Scientist: The starting design is a nanobody against a 2OG-Fe(II) oxygenase from the Terrabacteria group.

Target: MQQLNLFTESAPVLPVTYYPDFLSSEQANELYQHCLKLEWQQNQIRIAGKTMPVPRLECIYGDAGCDYLYSNSVFLKPLTWTDNLAKLRDSITALTSYKFRIVIGNQYRTRTDSIGWHADKEPSMGFNPAIASVSLGSCRKFQIKPIGGRPTDFWLEHGSLLVMHPGCQSTHLHQVPKTNKVVNTRINLTFSPHTGGGR

Starting nanobody: EVKLVESGGGLVQPGGSLRLSCAASGSTFYRPIMGWYRQTPGKQRDLVADIAYAGNTDYGDSVKGRFTISRDNTKNTVYLQMNSLKPEDTAVYYCYGKDALFDKYWGQGTQVTVSS

Co-folded model of the target and the binder:
Amino acid sequence: MQQLNLFTESAPVLPVTYYPDFLSSEQANELYQHCLKLEWQQNQIRIAGKTMPVPRLECIYGDAGCDYLYSNSVFLKPLTWTDNLAKLRDSITALTSYKFRIVIGNQYRTRTDSIGWHADKEPSMGFNPAIASVSLGSCRKFQIKPIGGRPTDFWLEHGSLLVMHPGCQSTHLHQVPKTNKVVNTRINLTFSPHTGGGR
Amino acid sequence: EVKLVESGGGLVQPGGSLRLSCAASGSTFYRPIMGWYRQTPGKQRDLVADIAYAGNTDYGDSVKGRFTISRDNTKNTVYLQMNSLKPEDTAVYYCYGKDALFDKYWGQGTQVTVSS
Repeated sequence: MQQLNLFTESAPVLPVTYYPDFLSSEQANELYQHCLKLEWQQNQIRIAGKTMPVPRLECIYGDAGCDYLYSNSVFLKPLTWTDNLAKLRDSITALTSYKFRIVIGNQYRTRTDSIGWHADKEPSMGFNPAIASVSLGSCRKFQIKPIGGRPTDFWLEHGSLLVMHPGCQSTHLHQVPKTNKVVNTRINLTFSPHTGGGR
Repeated sequence: EVKLVESGGGLVQPGGSLRLSCAASGSTFYRPIMGWYRQTPGKQRDLVADIAYAGNTDYGDSVKGRFTISRDNTKNTVYLQMNSLKPEDTAVYYCYGKDALFDKYWGQGTQVTVSS
């Protein structure tokens, strides 16, 4: 005898967990101010033979030797963990049991800054990486979809944590689209594993 | 504001057992680390045990094999099962938690006395 499942609508089950209250408002504000002082750069990417700036600022912190190359054209050499970033990394590990060796910062300064559909599956991340994303500042739409499927919208709040579990990067794509609304700066901190030399 | 409330302390004979409980309440649900320290008069607080939200544990050397820490994340409660108690385990036991940036929060403490 089957009853209607009042807790499950027709929405697909996504391989993510969202923690809206990961940081208190005070902690999120403090961490946001710290992150504004990180070493931000606007990197160059090669698309279809053309070199152009990415529509955002980026930074990378992490363990020594955990260099990161994405899109075969953007090379990031991590700076040493700051105290706040190391504490955040260790807190996420305590929460999830996942281990992380780098954090990539993304800063979306205005409504036209964005990152297109992608997966975080560069070889340096190893097999089936778990990816953890902390959001700070302005709430921006984040979209995730199964490859070939329809997107689900998340509104990633200030101080929230999104965990994309192992396997997610093989089956889903995600993005932060441009918006027509006036928005303030958003900072995203993406924690990932690293095999230390391509493994 | 996070509040930590300990219970389960008391007087017990050597070789006996006690079970401490610590319930956490407040605006922050996600306490990556919860655990116990203990303190005797005139000394610093020493780690007894802690446990991550995900289940990983750490123990002070003097209690390994005798004490077991556990947590119920749905109740925001951490437990310490203390077996084979010795007189040197006599102390005030403080529950503690760490938040997402590892700021520590302490309970008021509960007395454990091991005496014949």

Numbering runs sequentially along each chain, with no antibody scheme. How does the binder sit?

Colleague: All the structures and binding effects here come from computation, not measurement. In CDR1, the binder's Tyr30 lies against the target's Tyr19, Asp21 and Leu95, while Pro32 and Ile33 meet a target helix at Ser91 and Ala94. In CDR2, Tyr53 and Ala54 hydrogen-bond to that Ala94, backbone to backbone. CDR3 spans the same helix and the target's Phe22, Leu23 and Gln27. Each trial alters the parent, meaning the best design so far.

Scientist: Which direction does predicted binding move with p.Ile33Val and p.Tyr53His?

Colleague: Downward. The shorter Val33 only grazes the target's Ala94, where isoleucine rested against it. His53 keeps tyrosine's backbone bond to Ala94 and contact with Leu95, and adds a hydrogen bond to the Leu95 backbone. Looser packing may outweigh that addition, but the two swaps can't be judged separately.

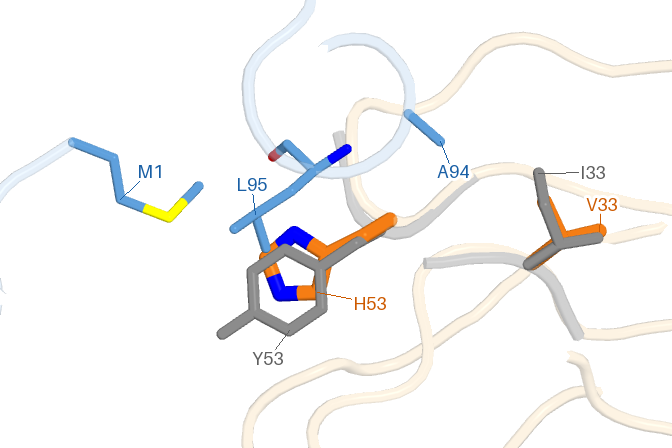
The p.Ile33Val and p.Tyr53His swaps near target Ala94 and Leu95, with old side chains gray, new ones orange and target residues blue. Dashes in these pictures mark polar contacts in a single prediction; only those that persist from model to model count as bonds in the text.

Scientist: Are p.Ala52Ile and p.Leu101Pro expected to make this a better binder?

Colleague: No, a far worse one. In the parent, Ala52 sits against the target's Ala94, and Leu101 against its Leu23 and Gln27. The variant has no reliable placement, so its contacts are unknown. Isoleucine might crowd the helix, or proline might distort CDR3.

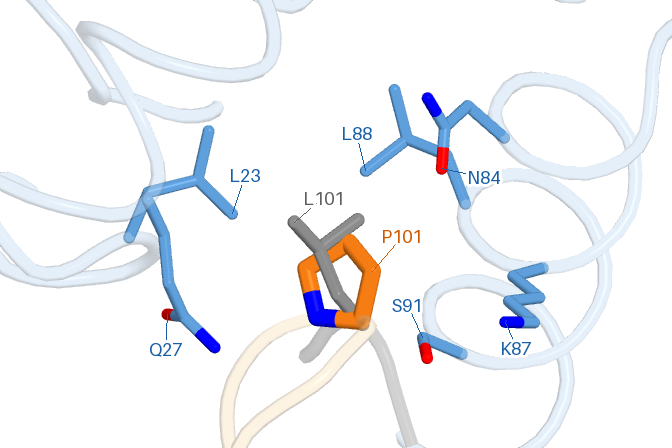
The p.Leu101Pro swap laid onto the parent's pose, near target Leu23, Gln27 and Leu88.

Scientist: Are p.Tyr53Ile and p.Phe102Trp predicted to improve on the parent?

Colleague: No, they're a step backward. Ile53 keeps the same contacts with the target's Ala94 and Leu95. The larger Trp102 retains phenylalanine's hold on Asp90 and Ser91 and also reaches Lys87 and Ala94 along the helix. That broader footprint doesn't explain the decline, and either swap could be responsible.

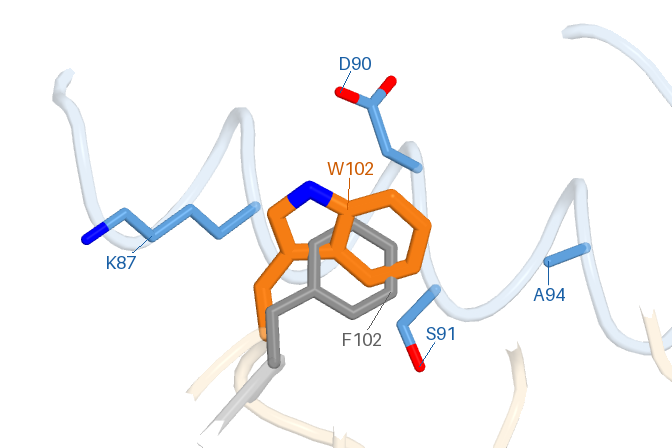
The p.Phe102Trp swap beside target Lys87, Asp90, Ser91 and Ala94.

Scientist: How would p.Pro32Phe change modelled engagement with the target?

Colleague: It weakens it. Proline rests on the target's Ser91, whereas phenylalanine finds no lasting contact. The binder's Tyr30 gains a hydrogen bond to target Asp21, and its Arg31 engages Phe22, but its Ala100 and Phe102 both lose their links to Ser91. The ring may be too bulky here, shifting the binder away from the helix.

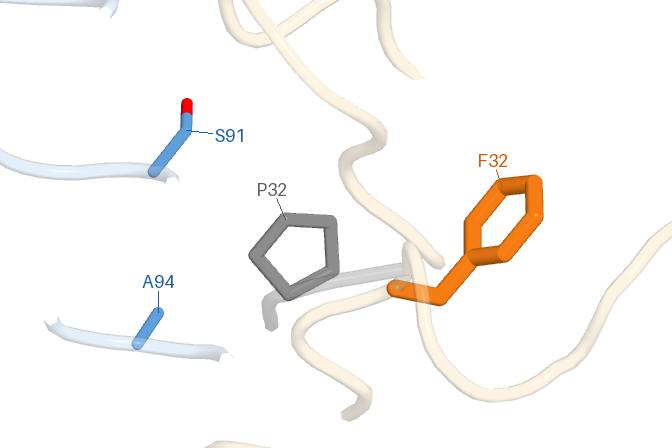
The p.Pro32Phe swap with target Ser91 and Ala94.

Scientist: Which way does computed binding go with p.Ala52Tyr and p.Asp99His?

Colleague: Sharply downward, with no dependable pose to inspect. One swap puts a large ring where a methyl group meets the target's Ala94. The other replaces the aspartate that hydrogen-bonds to its Gln27. Either could plausibly unsettle the interface.

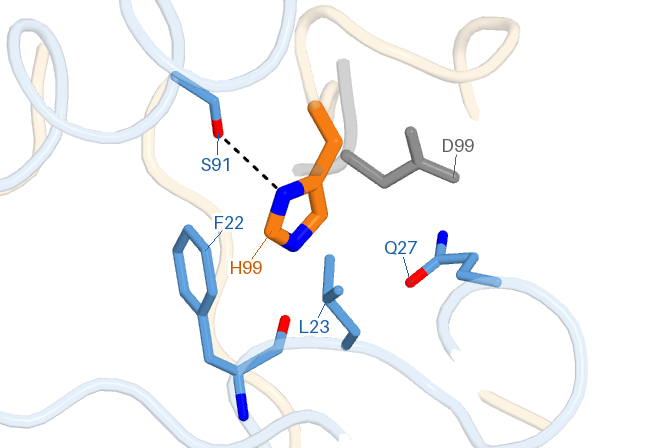
The p.Asp99His swap near target Phe22, Leu23, Gln27 and Ser91.

Scientist: Does p.Asp99Leu alone make a better binder in the predictions?

Colleague: No, a much worse one. Leucine is close to aspartate in shape, but its side chain cannot hydrogen-bond, and it merely brushes the target's Gln27. The binder's Leu101 picks up target Leu31, Lys87 and Leu88, while its Phe102 leaves Asp90 and Ser91. I infer that the aspartate both grips the target and helps position CDR3.

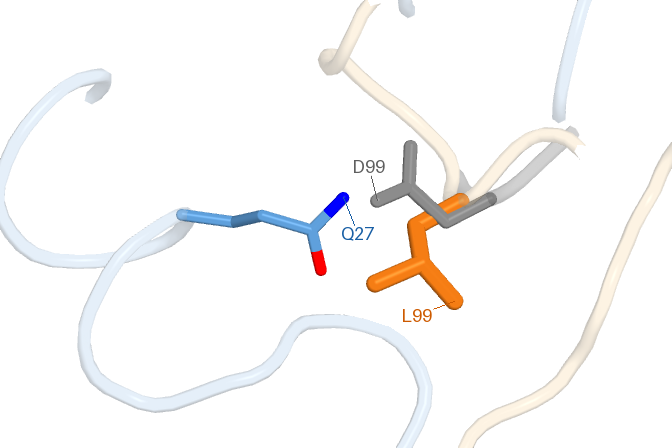
The p.Asp99Leu swap beside target Gln27.

Scientist: Is p.Arg31Leu, in CDR1, predicted to be an improvement on the parent?

Colleague: Yes, an improvement, and it becomes the new parent. Neither arginine nor leucine holds a stable contact with the target. The gains appear in CDR3, where Leu101 reaches the target's Leu88 and Asp103 hydrogen-bonds to its Gln27. The effect looks indirect, perhaps through how the loops settle once the long, charged side chain is gone.

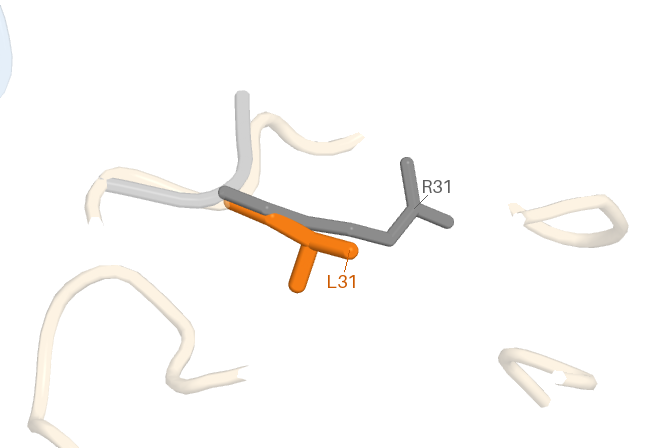
The p.Arg31Leu swap, with no target residue close enough to be drawn.

Scientist: What would p.Thr28Ile and p.Asp99Met do to predicted engagement?

Colleague: They weaken it greatly. Ile28 gives up threonine's faint touch on the target's Asp21. Met99 only skims Ser24 and Gln27, without aspartate's hydrogen bond. I suspect position 99, given the result with leucine there, though this pair doesn't isolate it.

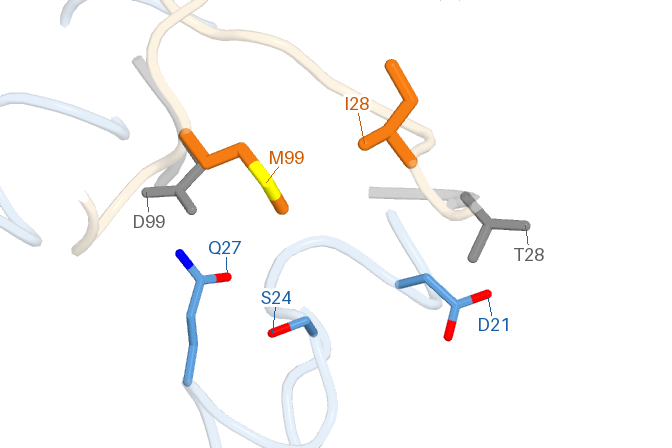
The p.Thr28Ile and p.Asp99Met swaps near target Asp21, Ser24 and Gln27.

Scientist: Where does modelled binding move with p.Thr28Ser?

Colleague: Essentially nowhere, so the parent stays. Serine hydrogen-bonds to the target's Asp21, which threonine hardly reaches. A bond at the edge of an interface may do little more than replace one with water.

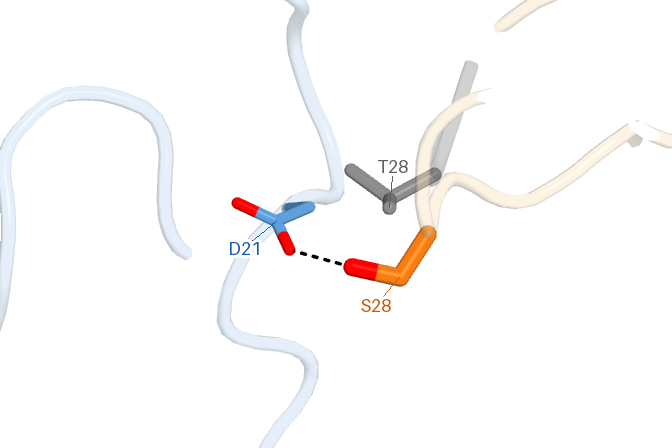
The p.Thr28Ser swap beside target Asp21.

Scientist: Do p.Pro32Val and p.Asp58Asn give a better predicted binder?

Colleague: Yes, they do, and both carry forward. Val32 keeps proline's contact with the target's Ser91 and extends to Ala94 and Leu95. A compact, branched hydrophobic group seems to fit where phenylalanine did not. Position 58, in CDR2, has no persistent target contact before or after. Valine offers the easier explanation, but removing the negative charge could contribute too.

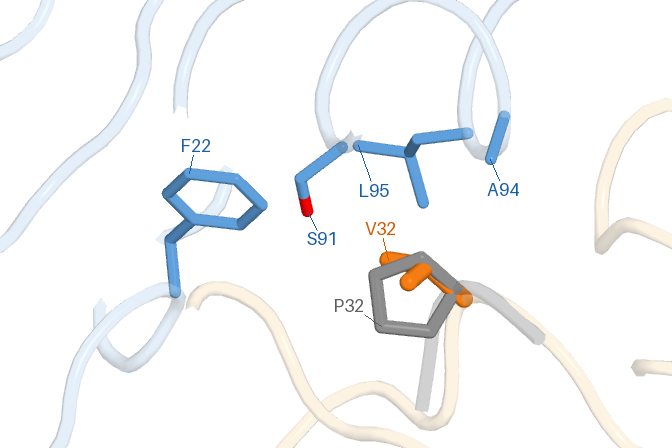
The p.Pro32Val swap among target Phe22, Ser91, Ala94 and Leu95.

Scientist: Is p.Ala100His expected to improve on this parent?

Colleague: No, it's a step back. Histidine keeps alanine's contact with the target's Phe22 and its backbone bond to Ser91, and adds a hydrogen bond to the Phe22 backbone. However, the binder's Tyr30 loses target Tyr19 and Asp21, and its Val32 loses Leu95. The larger side chain may push CDR1 out of place.

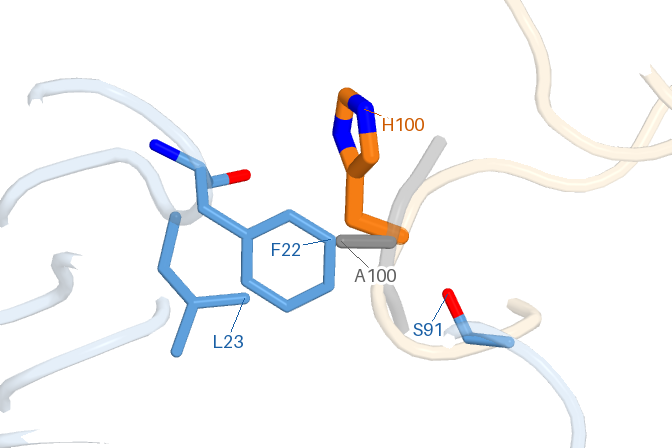
The p.Ala100His swap near target Phe22, Leu23 and Ser91.

Scientist: How would p.Tyr30Asp and p.Asp99Gln alter computed engagement?

Colleague: They weaken it severely. The parent's Tyr30 covers the target's Tyr19, Asp21, Phe22 and Leu95, while the short, charged aspartate just grazes Leu95. Val32 loses its contact with that leucine. Gln99 is polar, yet only brushes the target from Phe22 to Ser24 and at Gln27, without the hydrogen bond. Both sites suffer, so I can't divide the blame.

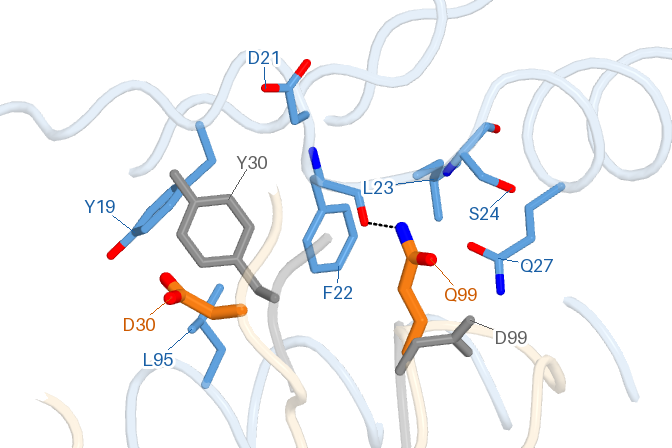
The p.Tyr30Asp and p.Asp99Gln swaps near target Tyr19, Asp21, Phe22, Gln27 and Leu95.

Scientist: Which direction does predicted binding take with p.Phe102Gln?

Colleague: It stays about flat, and the swap isn't kept. The parent's phenylalanine lies along the target's Lys87, Asp90 and Ser91. Glutamine still rests on Lys87 and hydrogen-bonds to its backbone and to Ser91. On this polar stretch of helix, those bonds apparently make up for the ring.

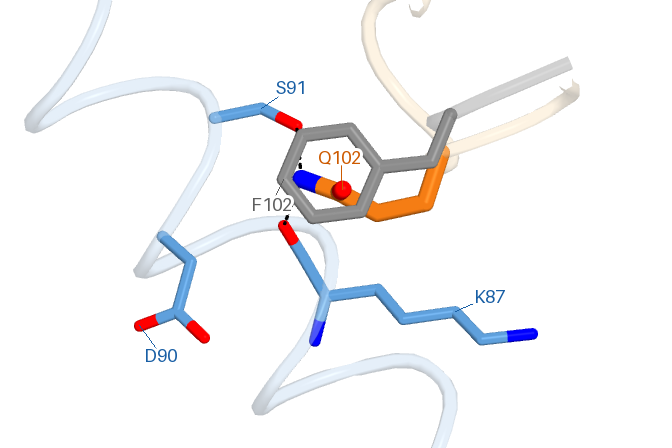
The p.Phe102Gln swap beside target Lys87, Asp90 and Ser91.

Scientist: Would p.Tyr30Phe and p.Tyr53Asn make the binder better, as modelled?

Colleague: No, far worse. Phe30, lacking the hydroxyl, keeps the target's Tyr19, Asp21 and Phe22 but loses Leu95, as does Val32. Asn53 preserves the backbone bond to Ala94 and still meets Leu95, though with a smaller, polar group. Poorer burial of that leucine is a plausible cause, to which either swap could contribute.

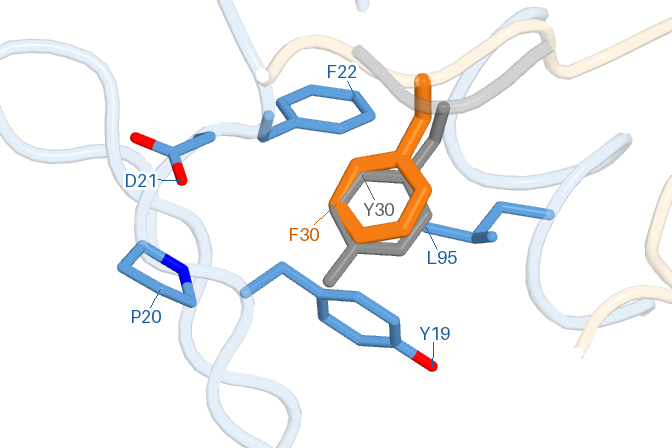
The p.Tyr30Phe swap with target Tyr19, Asp21, Phe22 and Leu95.

Scientist: Are p.Ala54Glu and p.Leu101Ser a predicted improvement?

Colleague: No, a large step backward, and the binder has no trustworthy pose. The parent's Ala54 bonds to the target's Ala94 backbone and nestles against Thr96 and Ser97, where a long, charged glutamate may not fit. Ser101 removes most of the hydrophobic side chain that meets Leu23 and Gln27. Both explanations are conjecture.

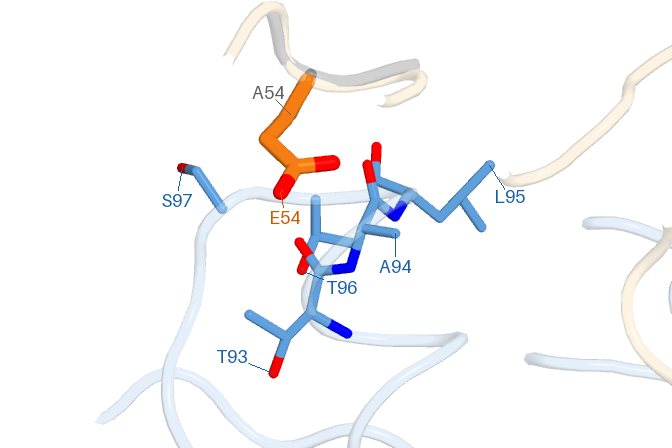
The p.Ala54Glu swap laid onto the parent's pose, near target Ala94, Thr96 and Ser97.

Scientist: How would p.Thr28Arg change predicted engagement?

Colleague: It leaves it roughly unchanged, so threonine stays. In this parent, Thr28 makes no consistent target contact. Arginine reaches the target's Asp21 and forms a salt bridge. As with serine, exposure to water may limit the gain, and fixing a flexible side chain in place has a cost.

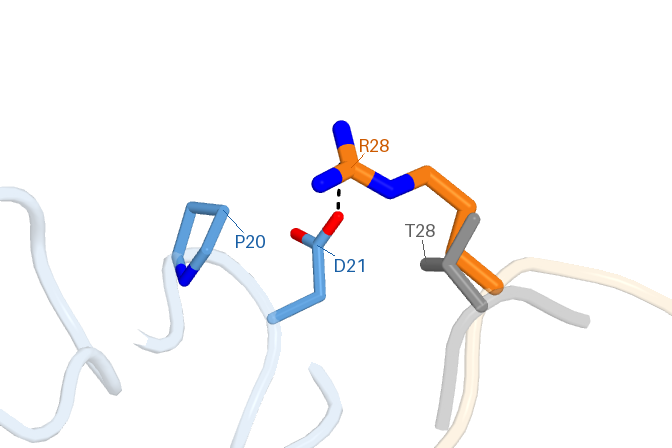
The p.Thr28Arg swap near target Pro20 and Asp21.

Scientist: Which design is best overall?

Colleague: The one carrying p.Arg31Leu, p.Pro32Val and p.Asp58Asn. It is predicted to bind far better than the start, with moderate confidence in the modelled interface.

Final sequence: EVKLVESGGGLVQPGGSLRLSCAASGSTFYLVIMGWYRQTPGKQRDLVADIAYAGNTNYGDSVKGRFTISRDNTKNTVYLQMNSLKPEDTAVYYCYGKDALFDKYWGQGTQVTVSS

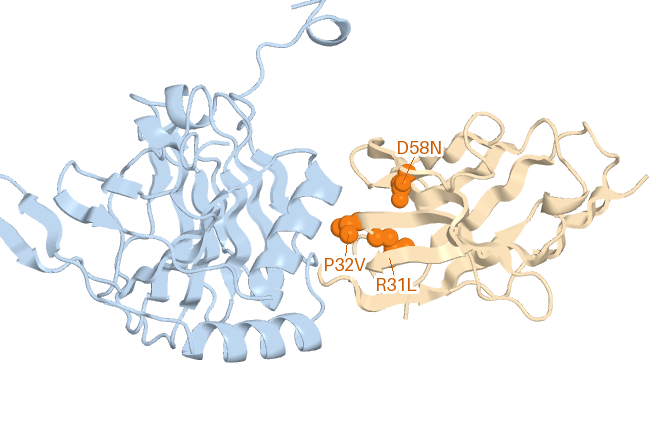
The whole final complex, with the target pale blue, the binder pale orange and side chains that differ from the start as orange spheres.

Scientist: So what does this target want from a binder?

Colleague: The predictions favor close coverage of its helix around Ser91, Ala94 and Leu95. On the binder, that means a compact hydrophobic residue at 32, such as valine, and tyrosines at 30 and 53 against the target's Leu95, with CDR2 bonded to the Ala94 backbone. They favor keeping alanine at 52, 54 and 100, and Leu101 against the target's Leu23. The support for positions 30, 52, 53, 54 and 101 comes from paired swaps, so it is less certain.

The target's Gln27 appears to want the binder's Asp99, since every variant replacing it fares far worse in the predictions. Asp103 joins it there once position 31 is leucine. Binder position 102 accepts phenylalanine or glutamine, and position 28 tolerates serine or arginine without clear benefit.

The predictions argue against rings at 32 or 100, against losing Asp99, and against trading central packing for an extra hydrogen bond.